# Editing a nanobody against a Post-SET domain-containing protein

The target was a Post-SET domain-containing protein from Actinomycetota, possibly a single domain of it.

Target sequence: MEAGQDWERKAFACECSDPSCRELVEITPDEHDFVRRVPNRRVVRVGHADYENERVLMEEPGRFQVVERF

Starting nanobody, numbered sequentially along the chain: QVQLQESGGGLVQAGGSLRLSCAASGRTDRILAMGWFRQAPGKEREFVATIRWVGGSTYYTDSVKGRFTISRDNAKNTVYLQMNSLKPDDTAVYYCAAIVEYTNNYPGESEYNYWGQGTQVTVSS

The predicted pose of the binder on its target:
Amino acid sequence: MEAGQDWERKAFACECSDPSCRELVEITPDEHDFVRRVPNRRVVRVGHADYENERVLMEEPGRFQVVERF
Amino acid sequence: QVQLQESGGGLVQAGGSLRLSCAASGRTDRILAMGWFRQAPGKEREFVATIRWVGGSTYYTDSVKGRFTISRDNAKNTVYLQMNSLKPDDTAVYYCAAIVEYTNNYPGESEYNYWGQGTQVTVSS
């Protein structure tokens, strides 16, 4: 049978602009790599987007947002 | 530009199973979600299932819950639809579709903007 979903999530640091942020985002390495193939994209905790300098591309409620800097 | 290619359709008896695949190619870095729609003859196209490309959340139309499973392989840019307990009412052309980010889109307002050619699924009594 074909490969299933990669359900091995790992903790990555929230990539928001707050230097004091210690929060984590749990996603798979493949998902993180996919997001970061576009240089301006970041993964942040929900509510950590900088709306003056970023747009939210998508949100997994309660988990994270994918943002792209202007 | 994203191209979507479905495969795995065919003829199956009621109660049987099929697995559809959809491979995305081209500029795939900005895919946000992929999913499946279907259209039976003389009916409007209807939503079947979707999966968010990052995070993996899924959503299904009610008539397929518990029977169909959508999954993805991000490394292969491929989404799958496992269809079990098929019924004659599932007979349709199944279309793969993707939401690909536009620079002009307001967040949360993206729609399916790329479509495959469709693959026929026929469920006989």

All structures and binding effects here were model predictions, so experiments could tell a different story.

## Variant 1

The edit put leucine in place of Val54 in the nanobody's CDR2, where valine had nestled against the target's Phe34, Val35, Phe64 and Val66. It was predicted to diminish binding. The complex could not be modelled reliably, so any reason was a guess, though leucine branches farther from the backbone and may have fitted this hydrophobic patch less well. The starting design remained the template, the best design so far.

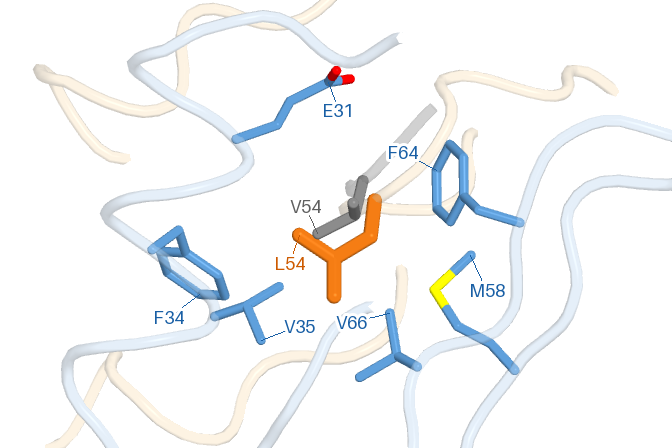
Leucine in place of Val54 near the target's Phe34, Val35, Phe64 and Val66, with the old side chain gray, the new one orange and target residues blue. The close-ups each come from a single predicted structure, whose polar contacts are dashed; only those that persist from model to model count as bonds in the text.

## Variant 2

Isoleucine went in place of Arg30 in CDR1, and tyrosine in place of Arg52 in CDR2. Arg30 had formed a salt bridge with the target's Glu68 while lying near its like-charged Arg55. Arg52 had hydrogen-bonded to the target's Glu59 backbone and paired with its Glu60.

The pair was predicted to diminish binding and was dropped. No dependable pose emerged, but the edits may have given up salt bridges without supplying a good substitute.

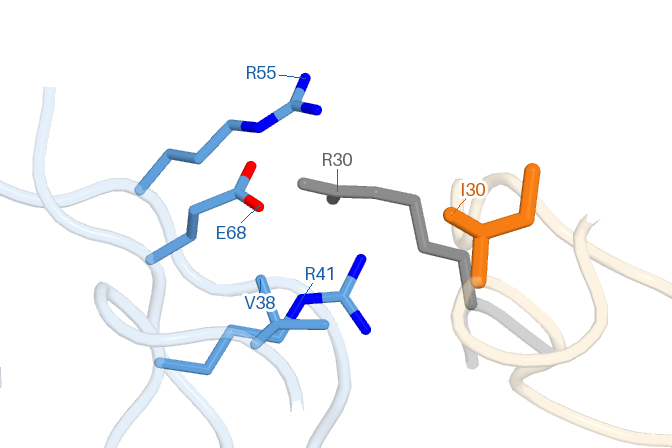
Isoleucine in place of Arg30, with the target's Val38, Arg41, Arg55 and Glu68.

## Variant 3

This variant had phenylalanine in place of Arg30, asparagine in place of Arg52 and isoleucine in place of Val54. The arginines had paired with the target's Glu68 and Glu60, and the valine had occupied its hydrophobic patch. Together, the edits were predicted to boost binding greatly, and this became the template.

Phe30 rested on the target's Val38, and the like-charge clash was gone. Asn52 hydrogen-bonded to the target's Glu59 backbone and Glu60 while touching its Met58. Ile54 kept valine's partners and also reached Met58. Elsewhere, the nanobody's Asp29 traded a backbone hydrogen bond with the target's Arg41 for packing on Arg37, and its Ser57 gained a backbone hydrogen bond to the target's Glu60. Closer nonpolar packing probably outweighed the lost salt bridges, although no edit could be credited alone.

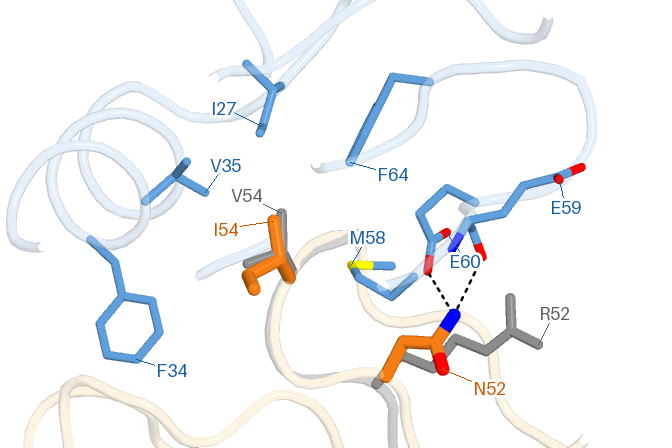
Isoleucine in place of Val54 and asparagine in place of Arg52, with the target's Phe34, Val35, Met58, Glu59, Glu60 and Phe64.

## Variant 4

In CDR3, aspartate went in place of Asn105 and tyrosine in place of Pro107. Neither original residue had touched the target consistently. The combination was predicted to boost binding and was carried forward.

The new side chains made no lasting contact either. However, the nanobody's Phe30 and Val100 gained backbone hydrogen bonds to the target's Arg41, and its Leu32 settled against the target's Met58. Meanwhile, Ile54 lost the target's Val66, and CDR3's Glu101 lost its salt bridge to the target's Arg55. The effect was presumably indirect, perhaps through a change in loop shape.

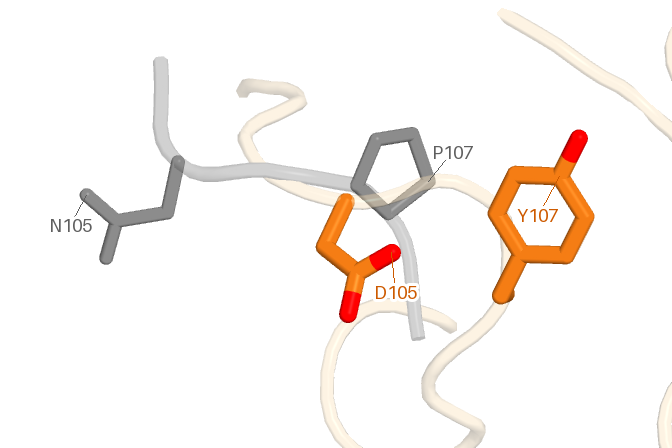
Aspartate in place of Asn105 and tyrosine in place of Pro107, with the earlier nanobody laid onto the new pose and no target residue close enough to draw.

## Variant 5

The only edit was serine in place of Asn104, a CDR3 residue with no persistent target contact. This was predicted to boost binding, and it joined the template. Serine also stayed clear of the target, so the contacts did not explain the gain.

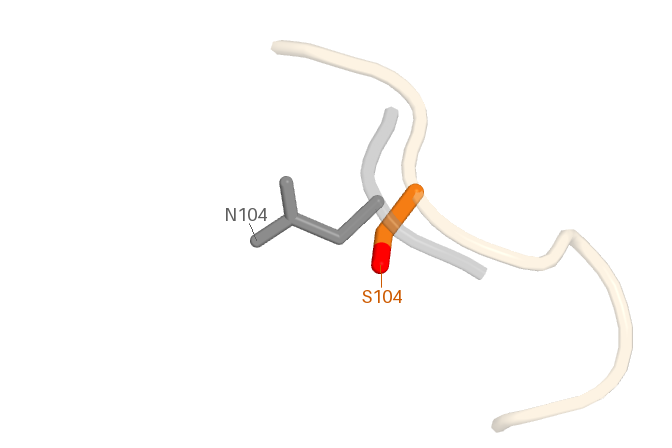
Serine in place of Asn104, with no target residue near enough to show.

## Variant 6

Leucine went in place of Phe30 and valine in place of Ile54. Phe30 had leaned on the target's Val38 and bonded through its backbone to Arg41, while Ile54 had touched the target's Phe34, Val35, Met58 and Phe64.

These edits were predicted to diminish binding and were not kept. Leu30 retained the backbone bond but missed Val38, and Val54 fell short of Met58. The nanobody's Asp29 picked up Val38 but lost a salt bridge to the target's Arg37. The smaller side chains probably left the surface less well filled.

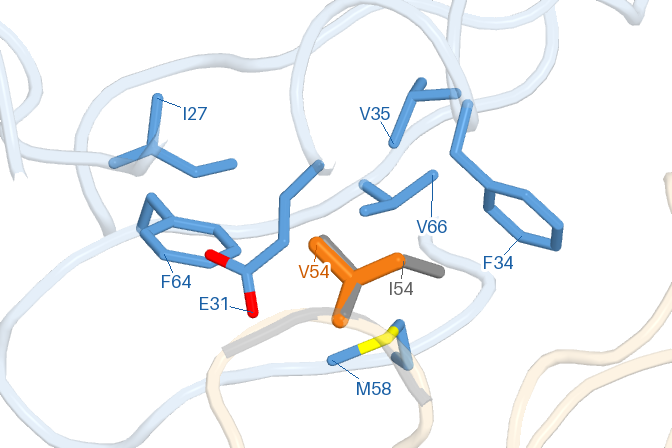
Valine in place of Ile54, with the target's Phe34, Val35, Met58 and Phe64.

## Variant 7

Lysine went in place of Leu32, a CDR1 residue that had lain against the target's Leu57 and Met58. This single edit was predicted to diminish binding sharply, and the template stood. There was no trustworthy pose to inspect, but burying a charge against those greasy side chains, near the target's positive Arg41, would likely have been costly.

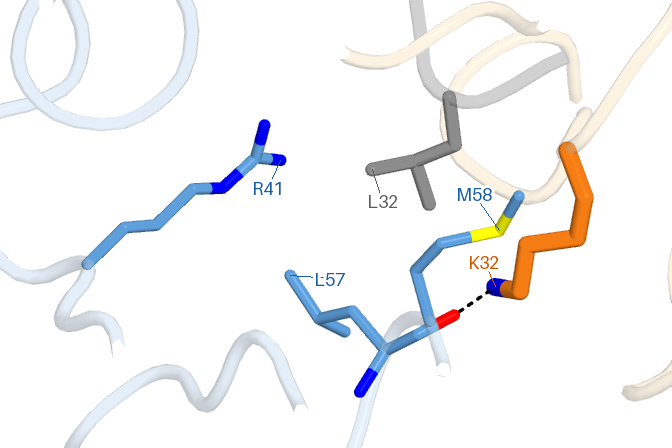
Lysine in place of Leu32, with the target's Arg41, Leu57 and Met58.

## Variant 8

This variant carried isoleucine in place of Thr28 in CDR1, leucine in place of Gly55 in CDR2 and tryptophan in place of Tyr102 in CDR3. On the target, Thr28 had grazed Phe34, Gly55 had made backbone hydrogen bonds to Glu31 and Arg63, and Tyr102 had covered Leu57.

The set was predicted to diminish binding greatly and was discarded. The nanobody docked differently, with Ile28 making no stable contact. Leu55 pressed on the target's Glu31, Met58 and Phe64 without glycine's hydrogen bonds, and Trp102 moved to the target's Met58 and Glu59. Bulk at position 55 may have forced the shift, though that edit was not isolated.

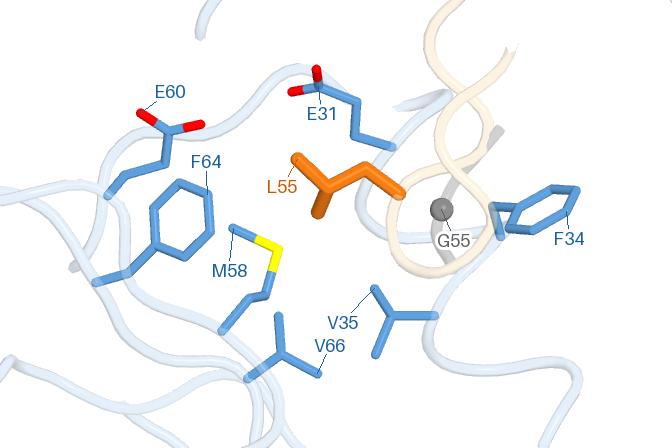
Leucine in place of Gly55 near the target's Glu31, Met58 and Phe64, with the earlier nanobody laid onto the new pose.

## Variant 9

Arginine went in place of Tyr102, which had rested on the target's Leu57, and tryptophan in place of Tyr106, a CDR3 residue that had brushed the target's Glu59. The variant was predicted to diminish binding markedly and was set aside.

Both new side chains touched Leu57, but the nanobody's Thr103 lost a hydrogen bond to that residue's backbone. Framework Arg72 gained one to the target's Ala3 backbone, evidently without compensating. Crowding around Leu57 may have disturbed CDR3's fit along the target's strand.

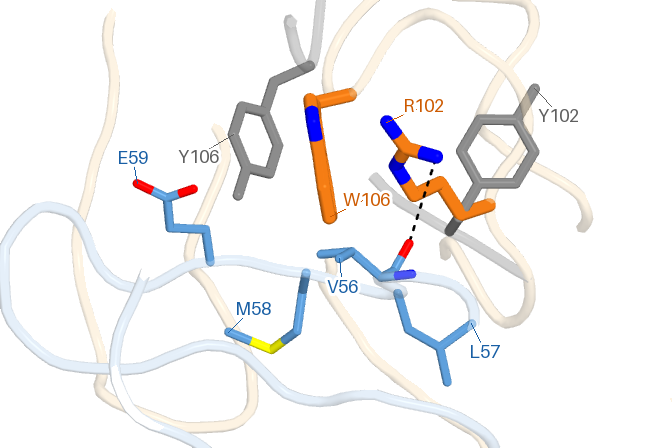
Arginine in place of Tyr102 and tryptophan in place of Tyr106, with the target's Leu57, Met58 and Glu59.

## Variant 10

The edits were aspartate in place of Phe30, phenylalanine in place of Ile31 in CDR1 and asparagine in place of Gly55. On the target, Phe30 had engaged Val38 and Arg41, Ile31 had skimmed Phe34, and Gly55 had bonded to Glu31 and Arg63.

They were predicted to diminish binding severely, and none was kept. The pose was too uncertain to read. A charge beside the target's Val38 and a side chain where glycine had approached closely were both plausible causes.

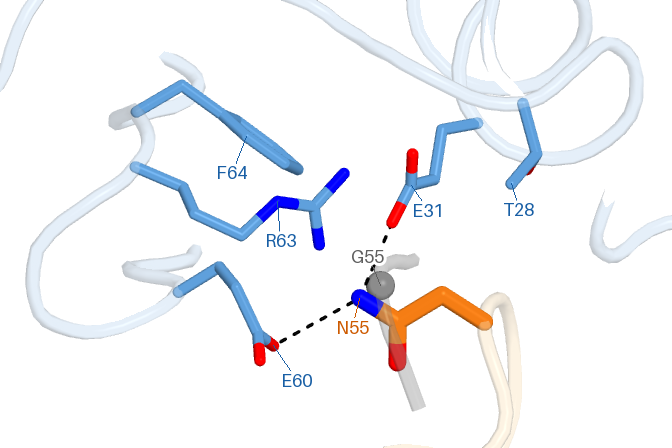
Asparagine in place of Gly55, with the target's Glu31, Glu60, Arg63 and Phe64.

## Variant 11

Aspartate again went in place of Phe30, removing the ring from the target's Val38. Arginine went in place of Asn52, which had contacted the target's Met58, Glu59 and Glu60. The pair was predicted to diminish binding greatly, leaving the template unchanged. No reliable complex formed in the modelling. Lost packing at either position could have been responsible.

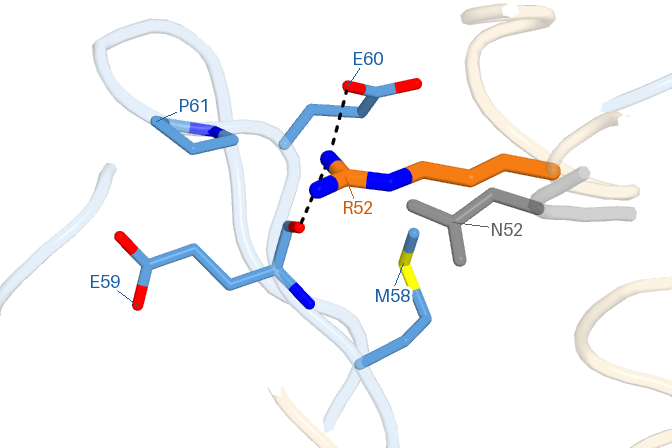
Arginine in place of Asn52, with the target's Met58, Glu59, Glu60 and Pro61.

## Variant 12

Glutamine went in place of Glu101, which by now only lightly touched the target's Arg55 and Leu57. The edit was predicted to diminish binding steeply and was rejected.

Gln101 kept just the faint Leu57 contact, and the nanobody's Thr103 lost a hydrogen bond to the Leu57 backbone. Since the two side chains are similar in size, charge was the likely difference. Attraction to the target's Arg55 and Arg41 may have helped position CDR3 even without a salt bridge.

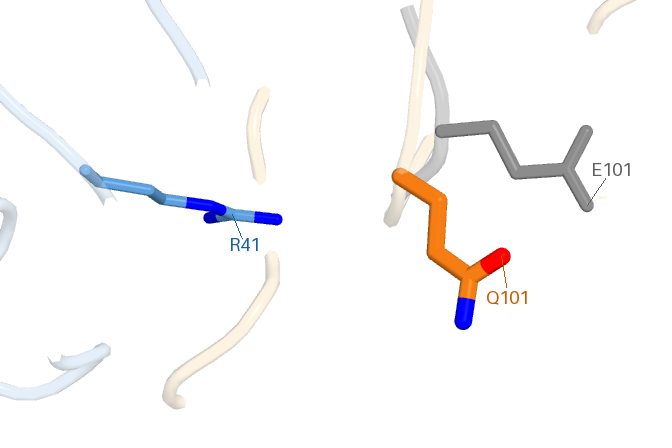
Glutamine in place of Glu101, with the target's Arg41.

## Variant 13

Tryptophan went in place of Asp29, the CDR1 salt-bridge partner of the target's Arg37. Valine went in place of Asn52, which had hydrogen-bonded to the target's Glu59 backbone and Glu60. This combination was predicted to diminish binding heavily and was not adopted. The docking was unreliable, but neither replacement could have reproduced the original polar interactions, which probably mattered.

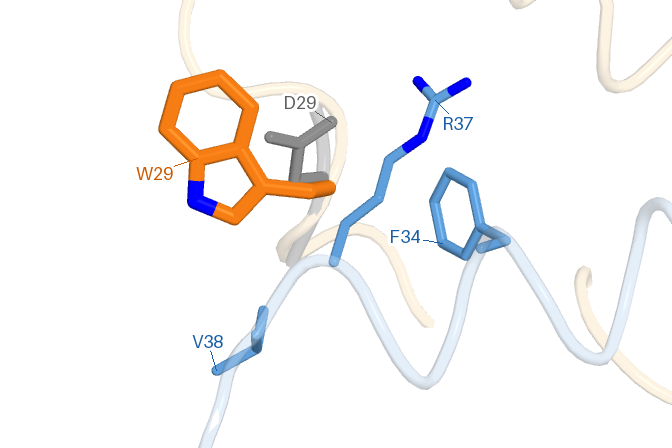
Tryptophan in place of Asp29, with the target's Phe34, Arg37 and Val38.

## Variant 14

Arginine in place of Phe30, arginine in place of Asn52 and valine in place of Ile54 restored the starting residues while retaining the CDR3 edits. The outgoing residues had touched the target's Val38 (Phe30) and Met58 (Asn52 and Ile54), among others. The reversal was predicted to diminish binding greatly, so the template stayed.

Salt bridges to the target's Glu68 and Glu60 returned, and Arg30 still touched Val38, but it now sat near the target's positive Arg41. The nanobody's positions 32, 52 and 54 all lost Met58, and its Asp29 let go of the target's Arg37. This suggested that the restored salt bridges were worth less than the fit they displaced.

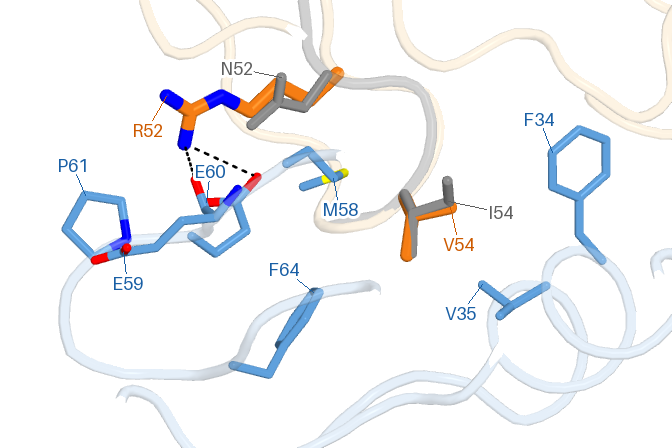
Valine in place of Ile54 and arginine in place of Asn52, with the target's Phe34, Val35, Met58, Glu60 and Phe64.

## Variant 15

Valine went in place of each of Phe30, Ile31 and Leu32. Between them, these had touched the target's Val38, Arg41, Leu57 and Met58 and, lightly, Phe34. The edits were predicted to diminish binding strongly and were dropped.

Val30 merely grazed Arg41, Val31 still skimmed Phe34, and Val32 kept Met58 but lost Leu57. The nanobody's Asp29 moved from the target's Arg37 to Val38 and Arg41, its Val100 lost the bond to Arg41, and its Ile54 regained the target's Val66. Hydrophobicity apparently was not enough without adequate reach.

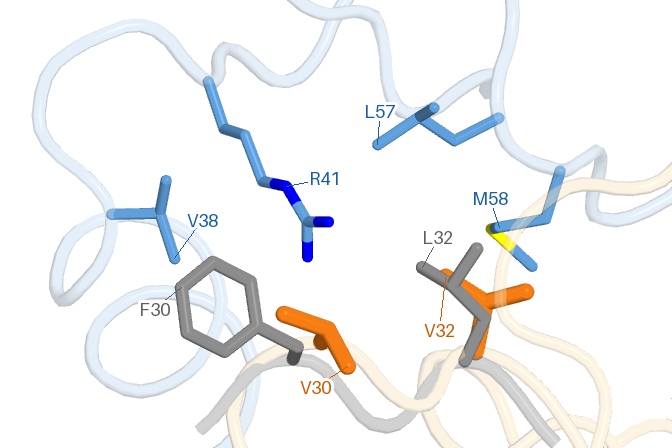
Valine in place of Leu32 and of Phe30, with the target's Val38, Arg41, Leu57 and Met58.

## Variant 16

This variant had asparagine in place of Asp29, leucine in place of Ile54 and tryptophan in place of Tyr106. On the target, the originals had respectively paired with Arg37, filled the hydrophobic patch and brushed Glu59. The trio was predicted to diminish binding greatly and was not retained.

Asn29 touched Arg37 without a salt bridge, Leu54 kept isoleucine's partners and added the target's Glu31, and Trp106 found no steady partner. The nanobody's Thr103 lost a hydrogen bond to the target's Leu57 backbone and its packing on Met58. The missing charge, leucine's shape or the CDR3 disturbance could each have contributed.

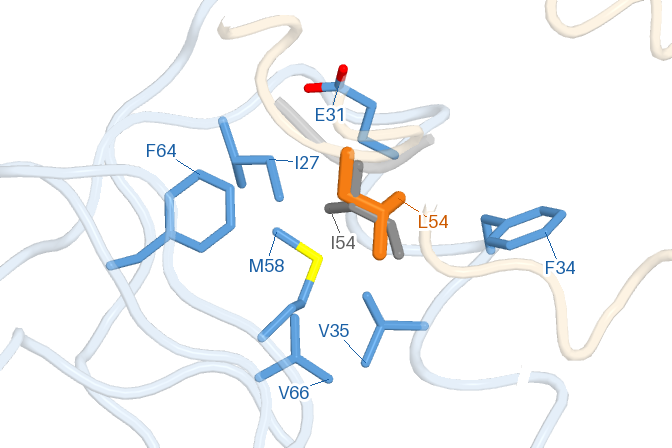
Leucine in place of Ile54, with the target's Glu31, Phe34, Val35, Met58 and Phe64.

## Variant 17

Arginine went in place of Leu32, phenylalanine in place of Tyr59 in CDR2 and lysine in place of Tyr106. Leu32 had sat on the target's Leu57 and Met58. Both tyrosines had lightly touched the target's Glu59, and Tyr59 also its Pro61.

The edits were predicted to diminish binding sharply and were discarded. No convincing pose was found. Given the result with lysine alone at position 32, a positive charge there was the leading suspect.

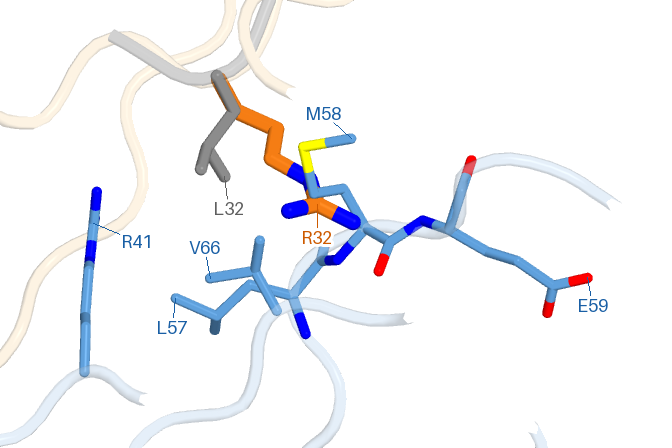
Arginine in place of Leu32 near the target's Arg41, Leu57 and Met58, with the variant laid onto the template's pose.

## The best design and what the target wanted

Variant 5 was the best overall, carrying Phe30, Asn52, Ile54, Ser104, Asp105 and Tyr107. Its interface was modelled confidently, and it was predicted to bind far better than the starting nanobody.

Final sequence: QVQLQESGGGLVQAGGSLRLSCAASGRTDFILAMGWFRQAPGKEREFVATINWIGGSTYYTDSVKGRFTISRDNAKNTVYLQMNSLKPDDTAVYYCAAIVEYTSDYYGESEYNYWGQGTQVTVSS

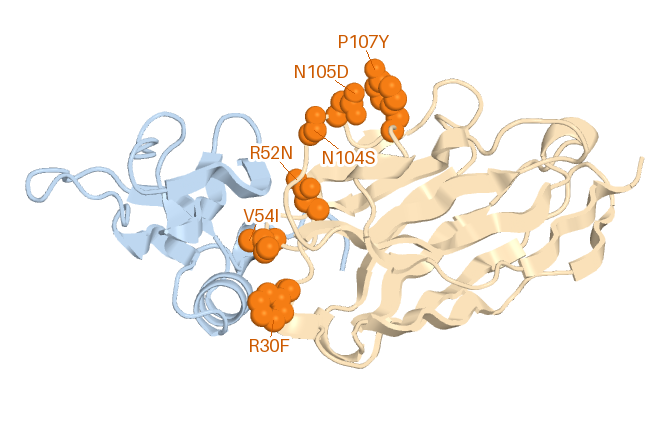
The final complex, with the target pale blue, the nanobody pale orange and side chains that differ from the start as orange spheres.

The predictions favored well-fitted hydrophobic side chains over the target's nonpolar surface. The nanobody's Ile54 filled the patch formed by the target's Phe34, Val35, Met58 and Phe64, with Trp53 alongside on Phe34. The nanobody's Phe30 covered the target's Val38, while its Leu32 and Tyr102 lay on the target's Leu57.

Around that core, they favored compact polar residues. The nanobody's Asn52 and Ser57 bonded to the target's Glu60, Gly55 to the target's Glu31 and Arg63, and Thr103 to the target's Leu57 backbone. The backbones of Phe30 and Val100 held the target's Arg41, and framework Arg72 paired with the target's Glu31. Acidic residues were preferred at nanobody position 101 and, less certainly, at 29, opposite the target's Arg37. The CDR3 edits at 104, 105 and 107 seemed to help without touching the target.

The clearest things to avoid, by these predictions, were a positive charge at position 32, neutralizing Glu101 and leucine at 54. Evidence from combined edits also argued against smaller or charged residues at 30, arginine at 52 and replacing Gly55 with anything bulkier.